# Substitutions in a minibinder against a putative zinc protease domain

The target is a putative ATP-dependent zinc protease domain-containing protein from Flavobacteriia.

Target sequence: MAKRVLGRIETVDLPSIPWMAVECRIDTGAFRSSMHCEDIHVESDGGVSVLVVTFQGEDSHTEHRFTDFRETQVKSSNGLSENRFLVTLPVHIFGTDFSTEFTLTNRTEMKYPVLLGRTFLRHGFIVDVRRTNQSLKAPR

Starting binder sequence: GEEEEEEEEEERRRRKMLKLLKYIKKIEFKYDKEKKKFIVIYYIKGAKQPSVQTMDAAQFKIFMKAFILAAKEFAEEQQ

Backbone model:
């Protein structure tokens, strides 16, 4: 099968949140995908850790609870420690769902709330930086 | 003008909702009387846990308009 072409900016659906028709940046320089969220915290319920995430959404916030998540600590050059949480979500584009892992971040400065990195792009995509919004056209 | 932009936005919301309905296993509507908030709970195919969206009355009116139009079209597609 011919590989699907992505531009530098695309529109995807994140149905499990849900958050539909989300504009995202396609970033070949990033290993893993990332997503902005409004709040992230862990709750412990009966010895089971649950990651509670609030996503921006278009008109109002949406809360999702994850029982499957990864946690890591990352230090900056000045010794500041930051927790990073990772979740796997389906991404719907070109009529197909592709699962990929997202690092969740709380950054109001992101121009695009979703960034798709190389681990997503390995699903058989080619990136043409001169194009945008191939996702809004009929599949090729 | 302003009316055309509102109609385009309503159509966009309807189309988004129609796509979302194809993923929904169950949807619940609740009202929290003490907080005066409407609550929509989504049970999505493939998701282990539901998602919870909380809205004030103005947000809920916009949501319901899109939901009703999309649900009507969705129901017709099931025949």
């Amino acid at each position: 099968m011919a590989k699907r072409v992505l531009g530098r900016i695309e529109t995807v659906d994140l149905p499990s949140i849900p958050w539909m028709a989300v504009e995202c940046r396609i970033d070949t320089g990033a290993f893993r995908s990332s997503m902005h969220c409004e709040d992230i915290h862990v709750e412990s319920d009966g010895g089971v850790s649950v990651l509670v995430v609030t996503f921006q959404g278009e008109d109002s916030h949406t809360e999702h609870r994850f029982t499957d998540f990864r946690e890591t600590q990352v230090k900056s050059s000045n010794g500041l420690s930051e927790n990073r949480f990772l979740v796997t979500l389906p991404v719907h584009i070109f009529g197909t769902d592709f699962s990929t892992e997202f690092t969740l971040t709380n950054r109001t400065e992101m121009k695009y709330p979703v960034l798709l990195g190389r681990t997503f792009l390995r699903h058989g995509f080619i990136v043409d930086v001169r194009r945008t919004n191939q996702s809004l056209k009929a599949p090729r | 003008g302003e009316e055309e932009e509102e109609e385009e936005e309503e159509e966009r919301r309807r189309r988004k909702m129609l796509k979302l309905l194809k993923y929904i296993k169950k949807i619940e509507f609740k009202y929290d009387k003490e907080k005066k908030k409407f609550i929509v709970i989504y049970y999505i195919k493939g998701a282990k846990q539901p998602s919870v969206q909380t809205m004030d009355a103005a947000q809920f009116k916009i949501f319901m308009k899109a939901f009703i139009l999309a649900a009507k079209e969705f129901a017709e597609e099931q025949q």

Every structure here is predicted, and every binding outcome is computed from those models rather than measured.

## 1. Alanine 47 to valine

The binder's Ala47, in a loop, grazes target Ser16. With valine there, predicted affinity is higher, and this mutant becomes the template for further substitutions. Val47 rests against Ser16, probably because its branched side chain fills space that a methyl group leaves open.

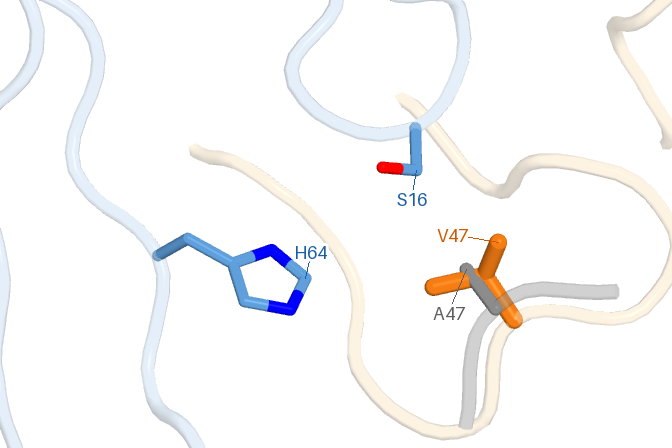
Alanine 47 to valine, with the old side chain gray, the new one orange, and target Ser16 and His64 blue. These views use one predicted model apiece and draw its polar contacts as dashes; the text goes by what most predictions agree on, which may be fewer bonds.

## 2. Tyrosine 23 to tryptophan, phenylalanine 63 to glutamate

In the binder's first helix, Tyr23 lies against target Pro15 and Met20 and hydrogen-bonds to His92 and Asp97. Phe63, in its second helix, brushes target Asp59. Predicted affinity decreases sharply, so the template stands.

The binder shifts. Trp23 touches target Met20 and His92 without the hydrogen bonds, and the new glutamate finds no lasting partner. Losing the tyrosine hydroxyl may matter, as may replacing a hydrophobic ring with a charge.

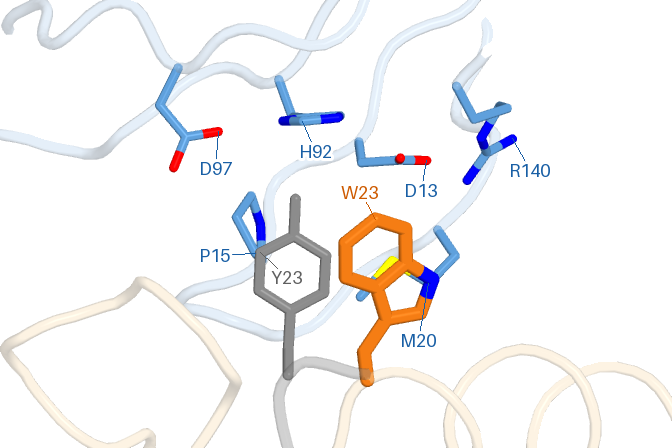
Tyrosine 23 to tryptophan, near target Pro15, Met20, His92 and Asp97.

## 3. Lysine 19 and tyrosine 23 to arginine

Binder Lys19 forms a salt bridge with target Asp13, one helical turn from where Tyr23 meets target His92 and Asp97. Predicted affinity is essentially unchanged, and the template is kept.

In a shifted pose, Arg19 retains the bridge but approaches the like charge of target Arg140. Arg23 hydrogen-bonds to His92 and pairs with Asp97, which may compensate for the missing tyrosine.

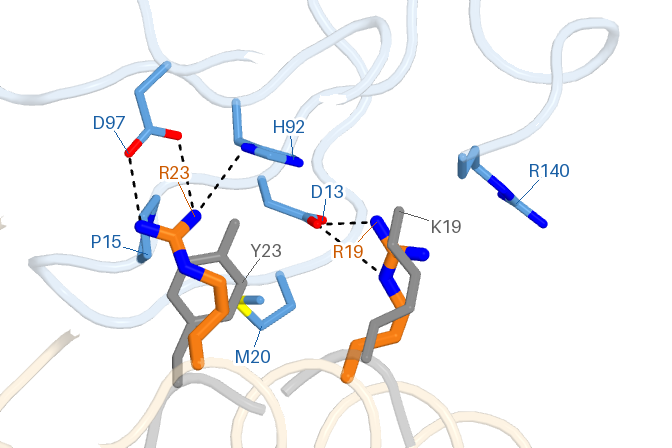
Lysine 19 and tyrosine 23 to arginine, with target Asp13, His92, Asp97 and Arg140.

## 4. Lysine 19 to methionine, serine 51 to threonine

Binder Lys19 pairs with target Asp13, while Ser51, in the third strand, hydrogen-bonds to target His64 and the Ile17 backbone. These substitutions are predicted to impair binding greatly and are discarded.

Met19 trades the salt bridge for packing against target Met20, Ala21 and Arg140. Thr51 leaves serine's partners and bonds to the backbone of target Ser16. Either the lost charge or crowding by threonine's methyl group could be responsible.

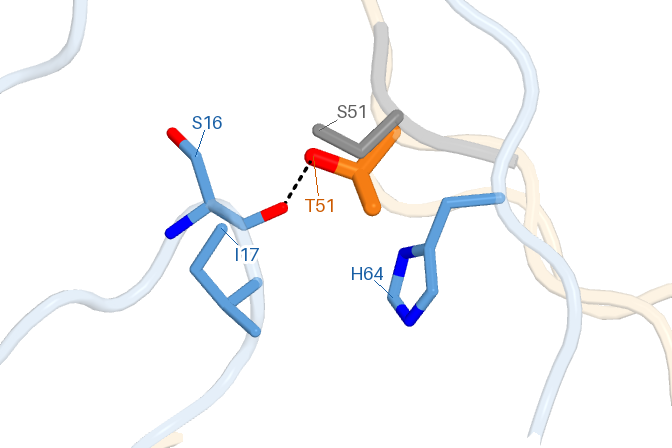
Serine 51 to threonine near target Ser16, Ile17 and His64, with the old binder superposed on the new pose.

## 5. Lysine 16 to isoleucine, glutamine 53 to histidine

Lys16, in the binder's first helix, touches target Met20 and Ala21 and pairs with Glu58. Gln53, in its third strand, hydrogen-bonds to target Ser60 and Thr62. Predicted affinity is much lower, and the template remains. The mutant cannot be placed reliably on the target, so its contacts offer no explanation.

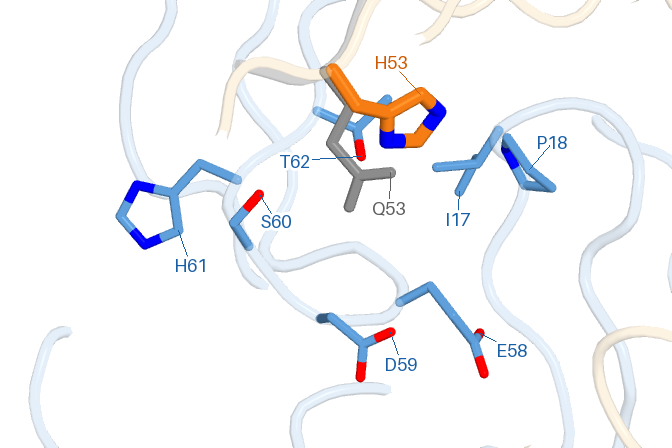
Glutamine 53 to histidine, overlaid on the template's pose near target Ser60 and Thr62.

## 6. Glutamate 8 and glutamine 59 to alanine

The binder's Glu8, in the first helix, has no persistent target contact; Gln59, in the second, skims target Asp59 and Ser60. Predicted affinity decreases steeply, and neither substitution is kept.

Ala59 meets target His61 as the binder moves, and binder Arg13 and Tyr23 lose their bonds to target Asp59 and Asp97, respectively. The cost may be indirect, and its source is unresolved.

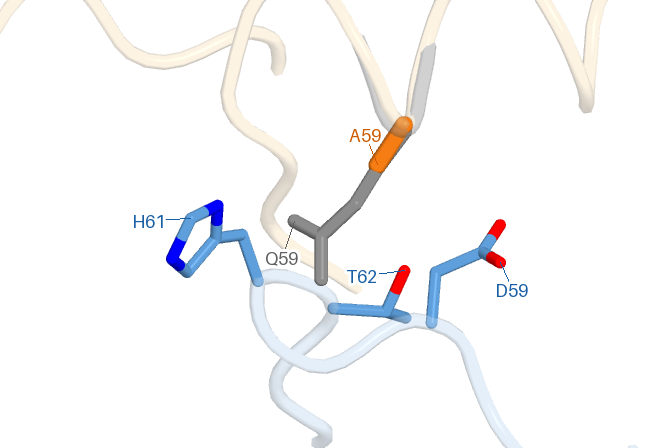
Glutamine 59 to alanine near target Asp59 and His61, with the old binder superposed on the new pose.

## 7. Tyrosine 42 to phenylalanine, methionine 55 to valine

Tyr42, in the binder's second strand, rests on target Pro18; Met55, in its third, just reaches target Ser60. This mutant's predicted affinity is far lower, leaving the template in place.

Both contacts survive, although binder Tyr23 and Gln53 lose hydrogen bonds to target Asp97 and the Ser60 backbone, respectively. The local contacts do not explain so large a decrease.

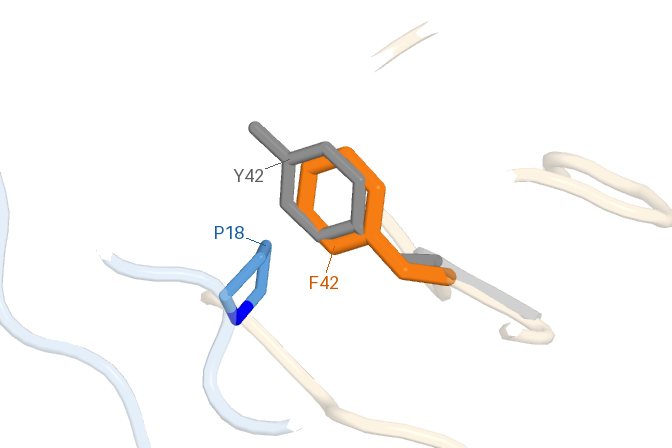
Tyrosine 42 to phenylalanine, beside target Pro18.

## 8. Tyrosine 42 to methionine

Here binder Tyr42, the partner of target Pro18, changes alone. Methionine is predicted to impair binding severely and is not retained.

Met42 still touches Pro18, but the binder's third strand loses hydrogen bonds to target His64 and the Ser60 backbone. Tyrosine's rigid ring, perhaps together with its hydroxyl, may support the surrounding interface in a way a flexible chain cannot.

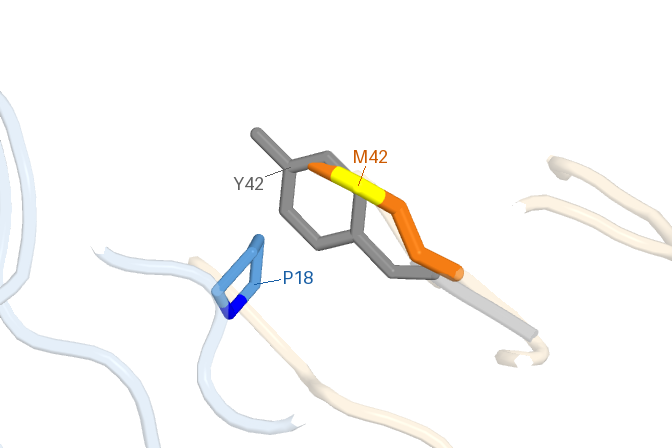
Tyrosine 42 to methionine, beside target Pro18.

## 9. Leucine 20 and valine 47 to alanine

Leu20, in the binder's first helix, nestles against target Pro18 and Met20, while binder Val47 contacts target Ser16. Predicted affinity decreases greatly, so the template keeps both.

Ala20 reaches the same partners with less nonpolar surface, and Ala47 again only grazes Ser16. Reversing the earlier valine substitution probably explains part of the loss, and thinner packing at position 20 may add to it.

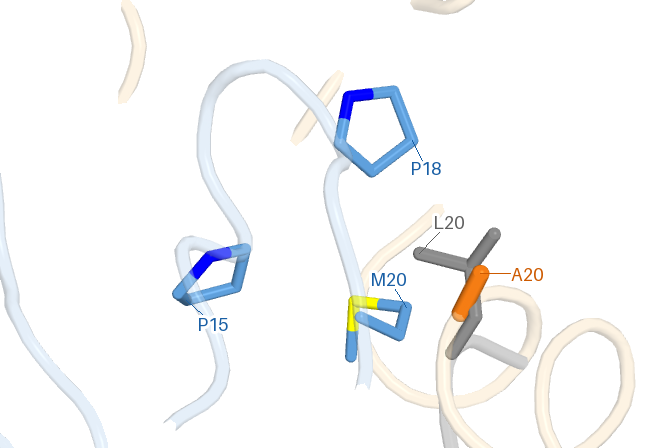
Leucine 20 to alanine, with target Pro15, Pro18 and Met20.

## 10. Lysine 19 to arginine, glutamine 49 to asparagine

Binder Lys19 pairs with target Asp13, and the loop residue Gln49 lightly touches target His64, Arg65 and Thr67. Predicted affinity increases, making this mutant the template.

Arg19 keeps the salt bridge and lies against target Arg140 despite their like charges. Asn49 hydrogen-bonds to the Arg65 backbone, which may suit its shorter amide. Arg19 brought no net gain in mutant 3, hinting that Asn49 contributes, but neither is tested alone.

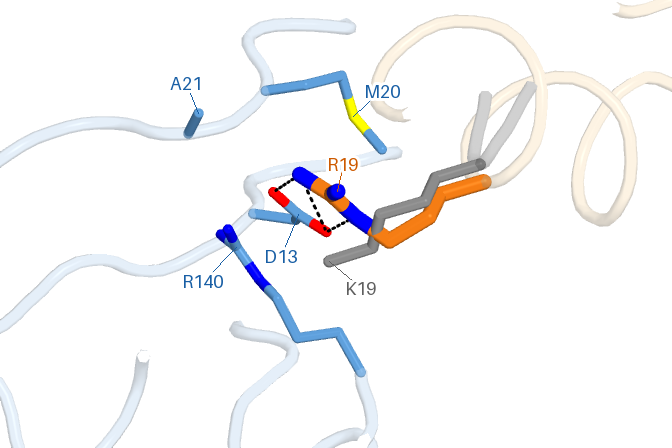
Lysine 19 to arginine, with target Asp13, Met20, Ala21 and Arg140.

## 11. Lysine 16 to glutamate

This substitution reverses the charge of binder Lys16, which pairs with target Glu58 and touches Met20 and Ala21. Predicted affinity is about the same, and the template stays.

Glu16 keeps only the Ala21 contact, while binder Thr54 gains a backbone hydrogen bond with target His61. The salt bridge seems dispensable, perhaps because added strand pairing offsets its loss.

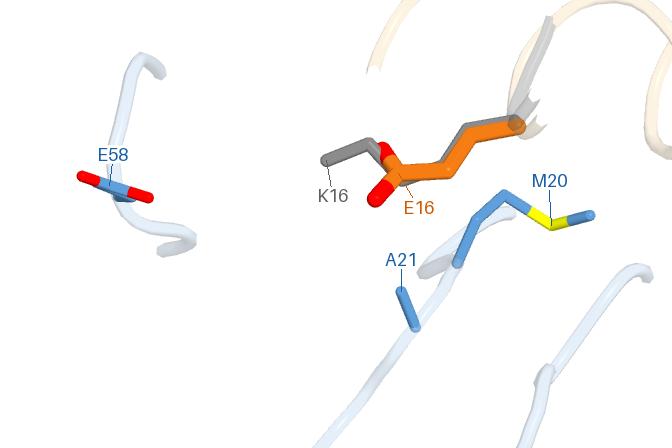
Lysine 16 to glutamate, with target Met20, Ala21 and Glu58.

## 12. Glutamine 59 to alanine, glutamate 76 to lysine

In the template's second helix, Gln59 now hydrogen-bonds to the backbone of target Asp59, whereas Glu76 has no regular target partner. Predicted affinity holds level, and neither substitution is adopted.

Ala59 leans on Asp59, and Lys76 remains unengaged. The first helix loses salt bridges, but binder Thr54 again pairs with target His61. Alanine is thus tolerated here, suggesting that mutant 6 suffered from its other substitution or its different template.

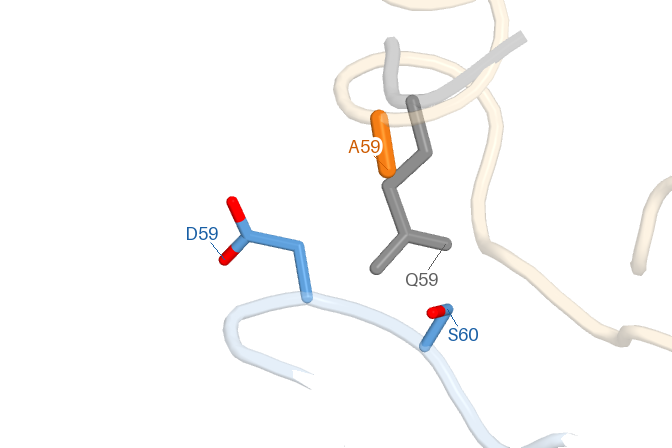
Glutamine 59 to alanine, with target Asp59 and Ser60.

## 13. Isoleucine 62 to lysine

Ile62, in the binder's second helix, makes no sustained contact with the target. Lysine leaves predicted affinity much as it was, and the template is retained. The new side chain also stays clear of the target, which probably explains the tolerance.

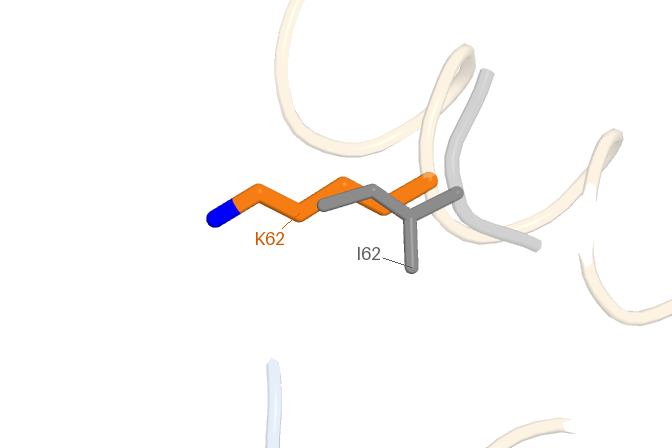
Isoleucine 62 to lysine, with no target residue near enough to draw.

## 14. Glutamine 53 to valine

Binder Gln53 hydrogen-bonds to target Thr62 and to both the side chain and backbone of target Ser60. With valine, predicted affinity is far lower, so the template keeps glutamine.

Val53 settles against target Thr62 and His64 in an altered pose. A short, nonpolar side chain cannot reproduce the amide's hydrogen bonds, which likely help position the strand.

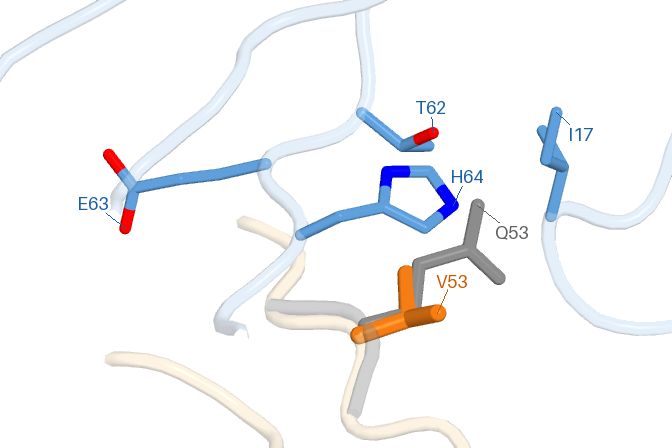
Glutamine 53 to valine near target Thr62 and His64, with the old binder superposed on the new pose.

## 15. Valine 52 to lysine, aspartate 56 to alanine

Val52, in the binder's third strand, pairs backbone to backbone with target Glu63; Asp56, in the following loop, has no stable target contact. Predicted affinity hardly changes, and the template stands. Lys52 preserves the pairing and Ala56 stays unengaged, so neither side chain appears central to recognition.

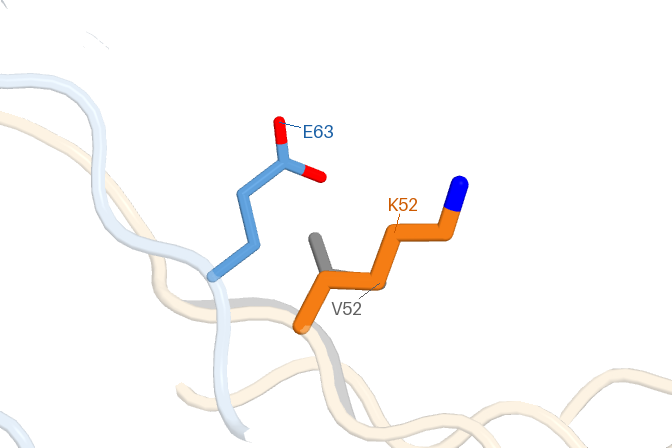
Valine 52 to lysine, opposite target Glu63.

## 16. Valine 52 to lysine

Binder Val52, the backbone partner of target Glu63, is now replaced alone. The substitution is predicted neither to improve nor to impair binding appreciably, and is not kept. The hydrogen bond persists, presumably because it uses main-chain atoms that both residues supply.

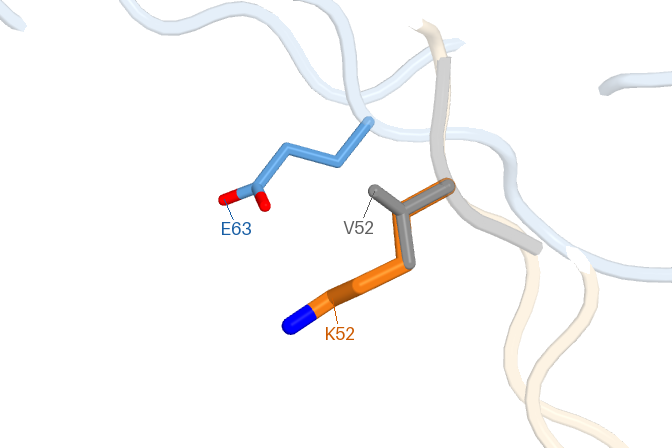
Valine 52 to lysine as a single substitution, opposite target Glu63.

## The resulting design

Mutant 10 has the best predicted binding overall. It carries alanine 47 to valine, lysine 19 to arginine and glutamine 49 to asparagine.

Final binder sequence: GEEEEEEEEEERRRRKMLRLLKYIKKIEFKYDKEKKKFIVIYYIKGVKNPSVQTMDAAQFKIFMKAFILAAKEFAEEQQ

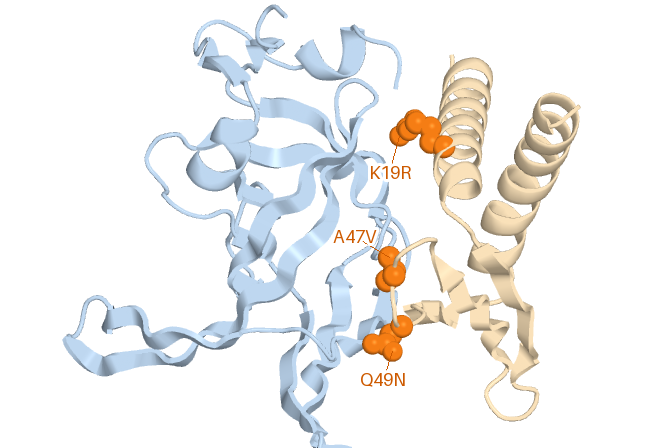
The final complex, with the target pale blue, the binder pale orange, and side chains that differ from the start as orange spheres.

## What the target wants from a binder

The predictions favor substantial side chains over the target's Pro15 to Met20 segment: tyrosine at binder position 42, valine at 47 and probably leucine at 20. Nearby, they appear to favor a positive residue at 19 for target Asp13, and a hydrogen-bond donor at 23 that reaches target His92 and Asp97, as tyrosine and arginine do.

Along target Ser60 to Arg65, they favor hydrogen bonding, most clearly from glutamine at binder position 53. Serine at 51 and asparagine at 49 are supported only by paired substitutions. Position 52 contributes its backbone and accepts valine or lysine. Lysine at 62 and charge reversal at 16 also leave predicted affinity steady, so a modelled salt bridge is not always essential.

The predictions argue most directly against methionine at 42 and valine at 53. They also suggest avoiding changes that thin the nonpolar packing or separate binder position 23 from target Asp97, a link missing in several mutants with much lower predicted affinity.